Designing a nanobody against a Bradyrhizobium DUF768 protein

The binder, a nanobody, covers a largely helical surface of a DUF768 domain-containing protein from Bradyrhizobium, where aromatic side chains lie beside polar and charged ones. All structures and binding effects described here are computed, not measured.

Target: MPTTTREYINFWVENSVHAAEQYGMPGASQSVDVLVDRLAEGAKTQNIPREALEKAVGDLKQYIEGKLATANRIEQDRRK

Starting nanobody: EVQLVESGGGLVQAGGSLRLSCVASGITLETAAIAWYRQPPGNERDWVATIWGSRLNYADSVKGRFTVSRDNAKNTLYLQMNSLEPEDTATYYCWDIFRYIWGQGTLVTVSS

Co-folded model of the target and the binder:
């Protein structure tokens, strides 16, 4: 059964986008460009072209920036 | 620590078969998304196949010749390669797509 684009993006973000304070996780990165490239690279293995990613969530850089900001904000709030 | 270790590479004649292994530690392969990639000498890495849960995907160049399987008890992924051709010569890697973790690779050489 083929993976839906939204299903892939959600699982990828859940596993790949981490707060900066979570150092030590393998493969962690705070670089938006690196994360966008990795998202698209993995998507190809699911037969999901970059165009489909963009149709689902819009501009990938802006989307990933938002996910990073949210992850960092949640971690800051948890520590208070 | 999360590690992926490939093994089973070697020299094989065209038309032959070989099975590669990818042993994982620090993660559970049953729930991971793992891809096999290969890098021919002097060339870019090419995607070969991916397993994610029960989802299997193969590159057109290997479809029908290569099969991915997983042994959950041994936390090991296998790549069965049949009808090998000289253009299959490459270093083969397993790669955790979500964690962006690569194994060290295992060399496969197919002679004509």
């Amino acid at each position: 059964m083929p993976t839906t684009t939204r299903e892939y993006i959600n699982f990828w973000v859940e596993n790949s986008v981490h707060a900066a304070e979570q150092y030590g996780m393998p493969g962690a990165s705070q670089s938006v460009d690196v994360l966008v490239d990795r998202l698209a690279e993995g998507a190809k293995t699911q037969n999901i072209p970059r165009e489909a990613l963009e149709k689902a969530v819009g501009d990938l850089k802006q989307y990933i920036e938002g996910k990073l900001a949210t992850a960092n904000r949640i971690e800051q709030d948890r520590r208070k | 620590e999360v590690q992926l270790v490939e093994s089973g590479g070697g020299l094989v004649q065209a038309g032959g078969s070989l099975r590669l292994s990818c042993v994982a530690s620090g993660i559970t392969l049953e729930t991971a998304a793992i891809a096999w990639y290969r890098q021919p000498p002097g060339n870019e890495r090419d995607w070969v196949a991916t397993i994610w849960g029960s989802r299997l995907n193969y590159a057109d160049s290997v479809k029908g010749r290569f099969t991915v399987s997983r042994d959950n008890a041994k936390n090991t992924l296998y790549l069965q390669m049949n009808s090998l051709e000289p253009e299959d010569t490459a270093t083969y890697y397993c790669w955790d797509i979500f964690r962006y973790i690569w194994g060290q690779g295992t060399l496969v050489t197919v002679s004509s």

Residues are numbered sequentially along each chain, not by an antibody scheme. Substitutions are always in the binder, and each variant is built on the best design so far.

1. Following Trp52Leu in CDR2 and Phe98Gly in CDR3, how does binding compare with the starting design? Result: It is predicted to be far worse. The original rings pack against target Tyr8 and Phe11, with Trp52 also reaching Thr3 and Phe98 reaching Trp12 and Asn15. No reliable pose emerges without them, probably because much of the hydrophobic contact is gone.

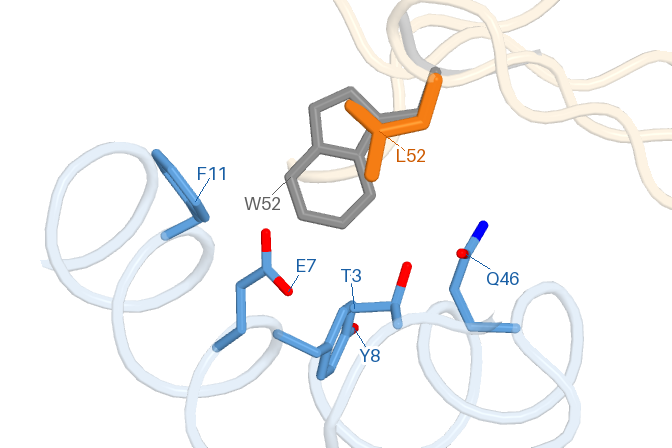
Trp52Leu, overlaid on the earlier pose near target Tyr8 and Phe11, with the old side chain gray, the new one orange and target residues blue. Only one of the repeated predictions is pictured each time, with dashes for its possible hydrogen bonds; the text goes by what most predictions agree on, which may be fewer bonds.

2. How do Trp52Leu and CDR3's Ile101Val affect the bound state? Result: It is predicted to be destabilised. Ile101 originally rests against target Pro26, but the new placement is uncertain. Trp52Leu recurs here, suggesting that leucine covers the aromatic patch poorly, though it is never tested alone.

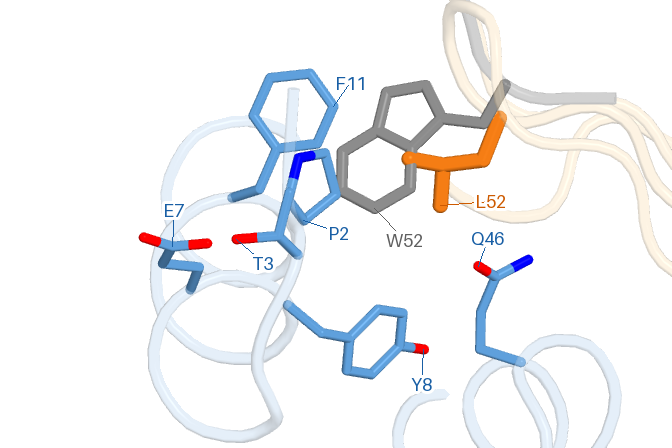
Trp52Leu near target Thr3, Tyr8 and Phe11.

3. Do Tyr100Asp and Ile101Asn, both in CDR3, compromise binding? Result: No, they are predicted to strengthen it, and both are carried forward. Tyr100 lies against target Arg38 and hydrogen-bonds to Glu41. Asp100 instead forms a salt bridge with Arg38 and a hydrogen bond with Gln30, while binder Tyr37 picks up Glu41. Asn101 gives up target Pro26 and finds no steady partner. Charge pairing plausibly helps, but the substitutions share the credit.

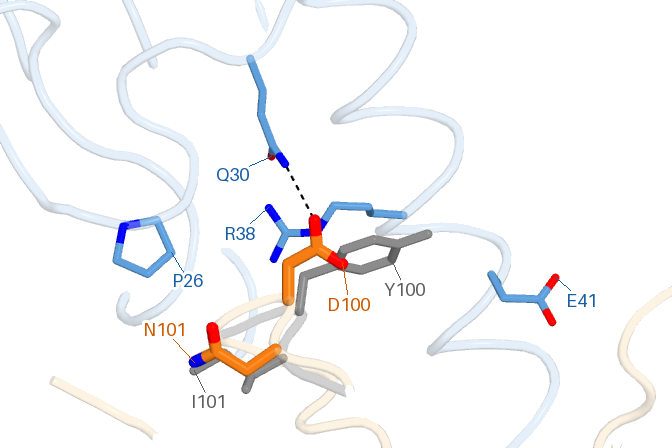
Tyr100Asp and Ile101Asn with target Pro26, Gln30, Arg38 and Glu41.

4. Does the CDR3 variant with Ile97His and Asp100Ser enhance binding? Result: No, predicted binding falls sharply. Beforehand, the Ile97 backbone and Asp100 side chain both engage target Arg38; afterwards, no dependable pose is found. Serine cannot form the salt bridge, and histidine may fit poorly.

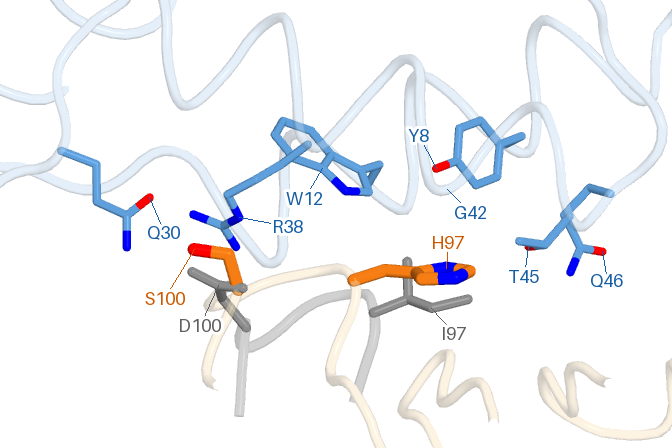
Ile97His and Asp100Ser with target Gln30, Arg38 and Thr45.

5. Where does the variant with Arg55Phe in CDR2 and Trp95Phe in CDR3 stand against the best design so far? Result: Far behind in predicted binding. Arg55 hydrogen-bonds to target Thr3 and pairs with Glu7, while Trp95 lies over Glu41 and Gly42. The variant cannot be placed with confidence, perhaps because phenylalanine supplies neither arginine's charge nor tryptophan's breadth.

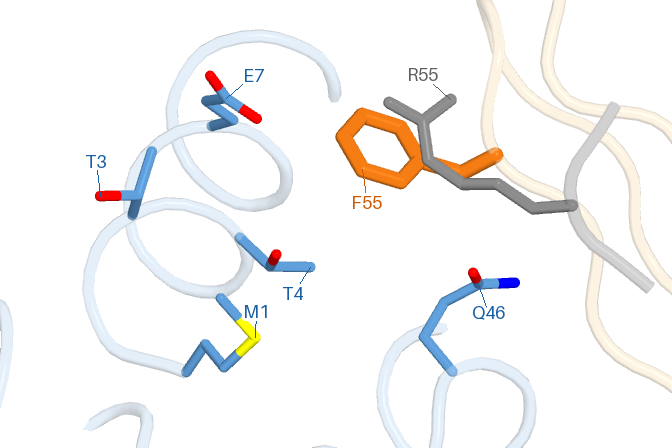
Arg55Phe near target Thr3, Thr4 and Glu7.

6. Following Thr50Ser in CDR2 and Ile97Glu in CDR3, how does binding compare? Result: It is predicted to be far better, and both are kept. Glu97 retains isoleucine's backbone hydrogen bond to target Arg38, adds hydrogen bonds to Tyr8, Thr45 and Gln46, and packs against Gly42. Ser50, like threonine, touches target Thr45, now bonding to its backbone. Binder Trp52 trades target Phe11 for Thr4. A carboxylate among hydrogen-bond donors is the likeliest explanation, though serine may contribute.

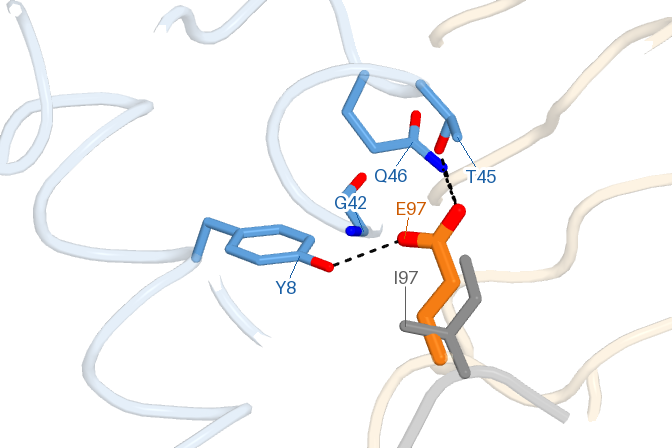
Ile97Glu among target Tyr8, Gly42, Thr45 and Gln46.

7. What is the impact of CDR2's Ser50Arg and Asn57Trp on the bound state? Result: It is greatly destabilised in the prediction, with no clear pose. Ser50 and Asn57 fit against target Thr45 and Gln46 respectively, so much larger side chains may crowd this helix end.

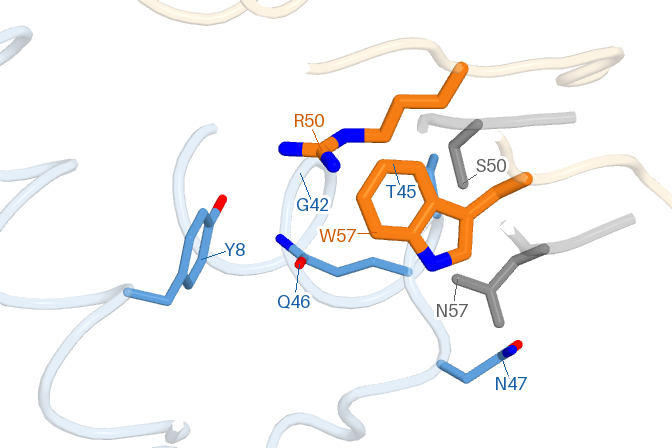
Ser50Arg and Asn57Trp near target Thr45, Gln46 and Asn47.

8. Do Asn57Gly and Phe98Arg compromise binding? Result: Yes, predicted binding suffers badly, and the pose is unresolved. Glycine removes the side chain touching target Gln46. Arginine puts a charge where Phe98 meets target Tyr8, Phe11 and Trp12, probably a poor match for those rings.

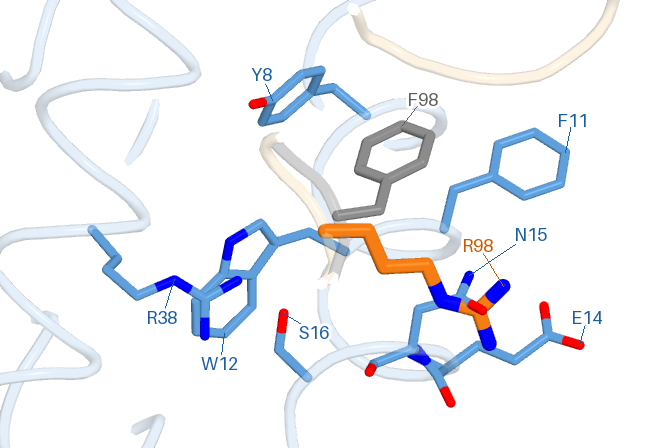
Phe98Arg, overlaid on the earlier pose near target Tyr8, Phe11 and Trp12.

9. Does the variant with Asn57His and Asp100Asn enhance binding? Result: No, predicted binding is about the same, and neither is kept. His57 maintains contact with target Gln46, adding a hydrogen bond to its backbone and contact with Asn47. Asn100 still touches target Arg38 but loses the salt bridge and the Gln30 bond. Gains and losses may cancel, or both may be minor.

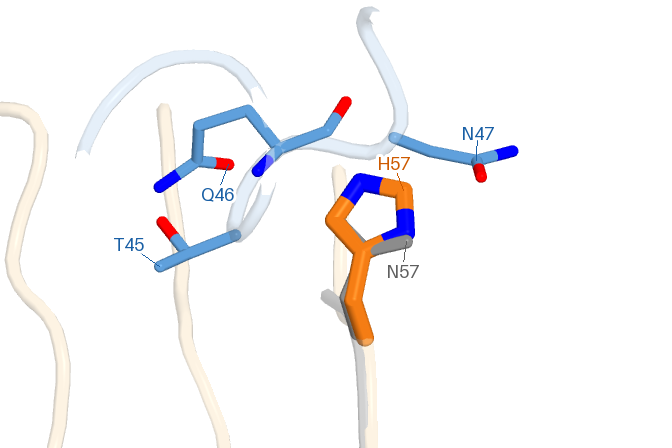
Asn57His beside target Thr45, Gln46 and Asn47.

10. Where does the CDR2 variant with Ser50Leu and Ile51Ser stand? Result: Behind the best design so far in predicted binding. Leu50 touches target Thr45 but cannot reproduce serine's hydrogen bond, and position 51 loses its faint contact with Gln46. Binder Trp52 shifts from target Thr4 and Glu7 toward Met1 and Pro2, suggesting that CDR2 sits less favorably.

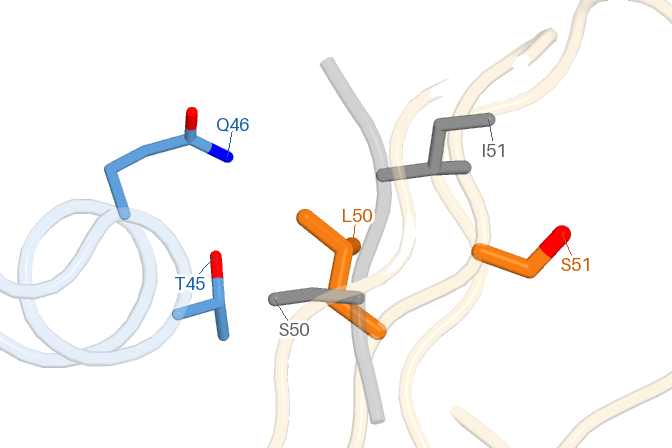
Ser50Leu and Ile51Ser near target Thr45 and Gln46.

11. Following Ile51Val in CDR2 and Arg99Leu in CDR3, how does binding compare? Result: It is predicted to be far worse. Valine grazes target Gln46 just as isoleucine does. Arg99 packs against and hydrogen-bonds to target Asn15, whereas leucine only brushes Asn15, Pro26 and Arg38. Losing that polar contact may matter, although the contacts hardly explain so large a drop.

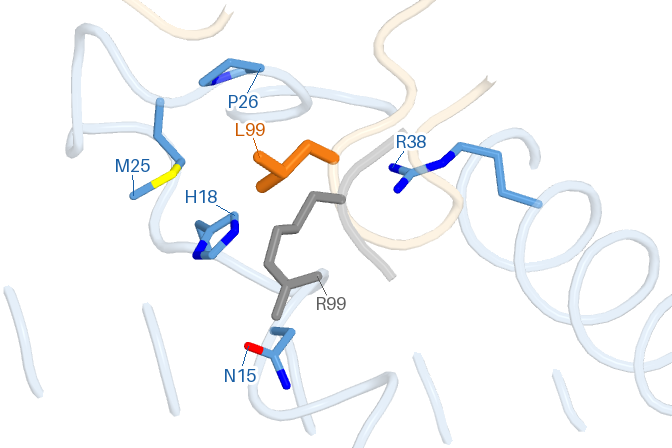
Arg99Leu near target Asn15, Pro26 and Arg38.

12. How do Arg55Lys and Asn57Tyr affect the bound state? Result: It is predicted to be strongly destabilised, with no trustworthy pose. Arg55 rests on target Thr4 and pairs with Glu7; lysine keeps the charge but lacks the broad guanidinium group. Tyrosine may also be too large beside target Gln46, so either could be responsible.

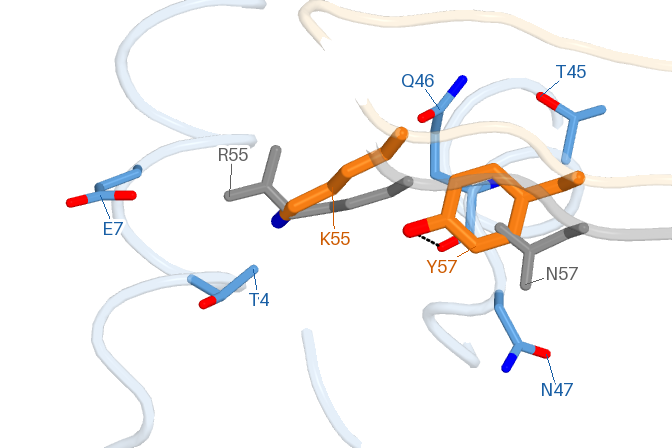
Asn57Tyr and Arg55Lys near target Thr4, Glu7 and Gln46.

13. Do Ala33Leu in CDR1 and Phe98Leu compromise binding? Result: Yes, severely, according to the prediction. Leu33 packs against target Tyr8, which alanine only skims. Leu98 keeps phenylalanine's other contacts but loses Tyr8, and binder Arg55 and Asn57 lose their packing on target Thr4 and Gln46. Two leucines apparently do not replace one well-seated ring.

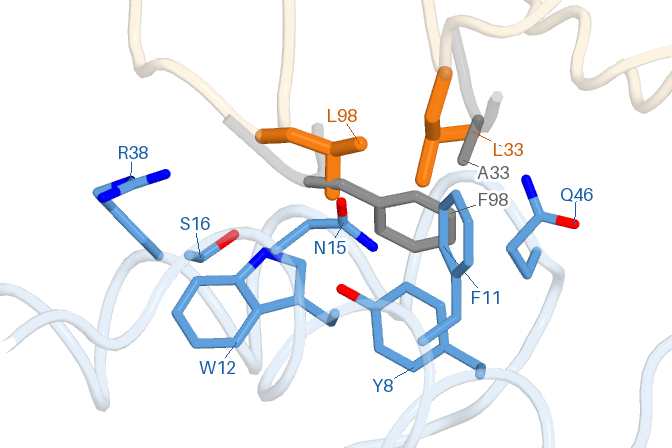
Phe98Leu and Ala33Leu with target Tyr8, Phe11 and Trp12.

14. Does the variant with Trp95Thr and Glu97Leu enhance binding? Result: No, it greatly reduces predicted binding and gives no credible pose. Threonine is probably too small to cover target Glu41 and Gly42 as tryptophan does, and leucine cannot make glutamate's bonds to Tyr8, Thr45 and Gln46.

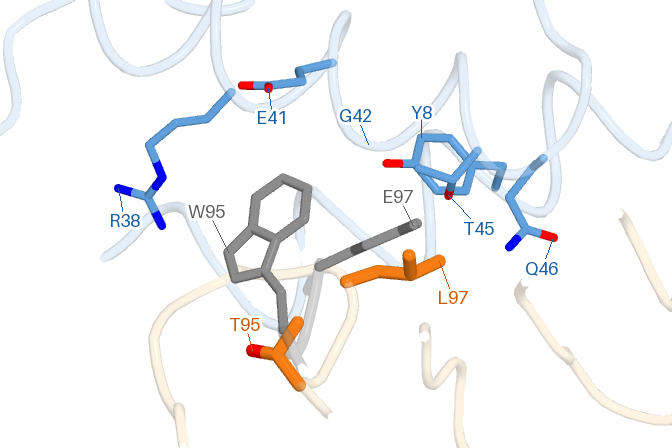
Glu97Leu and Trp95Thr near target Tyr8, Glu41, Gly42 and Thr45.

15. Where does the variant with Glu97Ile and Asp100Tyr stand? Result: Far behind in predicted binding. Both positions revert to their starting residues. Ile97 packs against target Gly42 and Thr45 without glutamate's hydrogen bonds, and Tyr100 exchanges the Arg38 salt bridge and Gln30 bond for a bond to Glu41. Since Ser50 remains, it evidently cannot sustain the gains without this acidic pair.

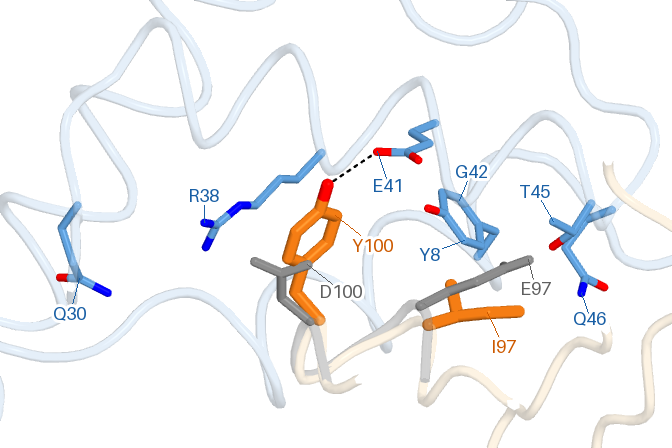
Glu97Ile and Asp100Tyr with target Tyr8, Arg38, Glu41 and Thr45.

16. Following Asn57Gln and Phe98Trp, how does binding compare? Result: It is predicted to be far worse, and the pose is uncertain. Both substitutions preserve chemical character but add size, beside target Gln46 and against Tyr8, Phe11 and Trp12 respectively. A snug fit at either site could explain the loss.

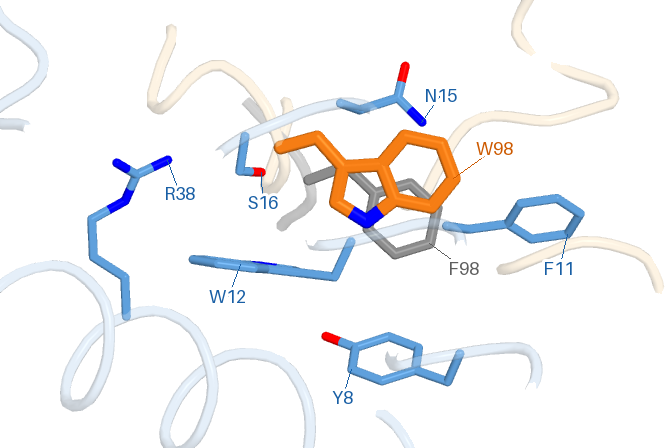
Phe98Trp near target Tyr8, Phe11, Trp12 and Asn15.

The best design overall is variant 6, carrying Thr50Ser, Ile97Glu, Tyr100Asp and Ile101Asn. It is predicted to bind far better than the starting design, with a confidently modelled interface.

Final nanobody: EVQLVESGGGLVQAGGSLRLSCVASGITLETAAIAWYRQPPGNERDWVASIWGSRLNYADSVKGRFTVSRDNAKNTLYLQMNSLEPEDTATYYCWDEFRDNWGQGTLVTVSS

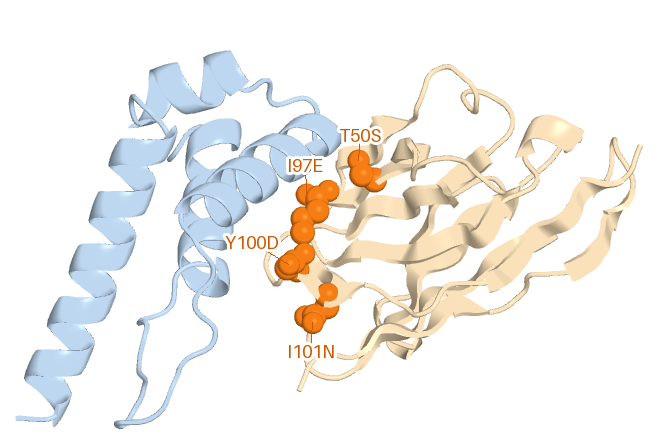
The final complex, with the target pale blue, the binder pale orange and side chains that differ from the start shown as orange spheres.

What does this target want from a binder? Because substitutions come in pairs, individual preferences remain inferences. The predictions favor phenylalanine at binder position 98 against target Tyr8, Phe11 and Trp12, flanked by tryptophans at 52, over Tyr8, and 95, over Glu41 and Gly42. They favor glutamate at 97 for hydrogen bonds to target Tyr8, Thr45 and Gln46, and a small hydroxyl side chain at 50 beside Thr45.

Around these, the predictions favor arginines at binder positions 55 and 99, facing target Glu7 and Asn15, and aspartate at 100, facing Arg38, although asparagine there is tolerated alongside His57. They disfavor shrinking the aromatic residues, replacing Phe98 even with tryptophan, adding much bulk at 50 or 57, and exchanging hydrogen-bonding side chains for hydrophobic ones.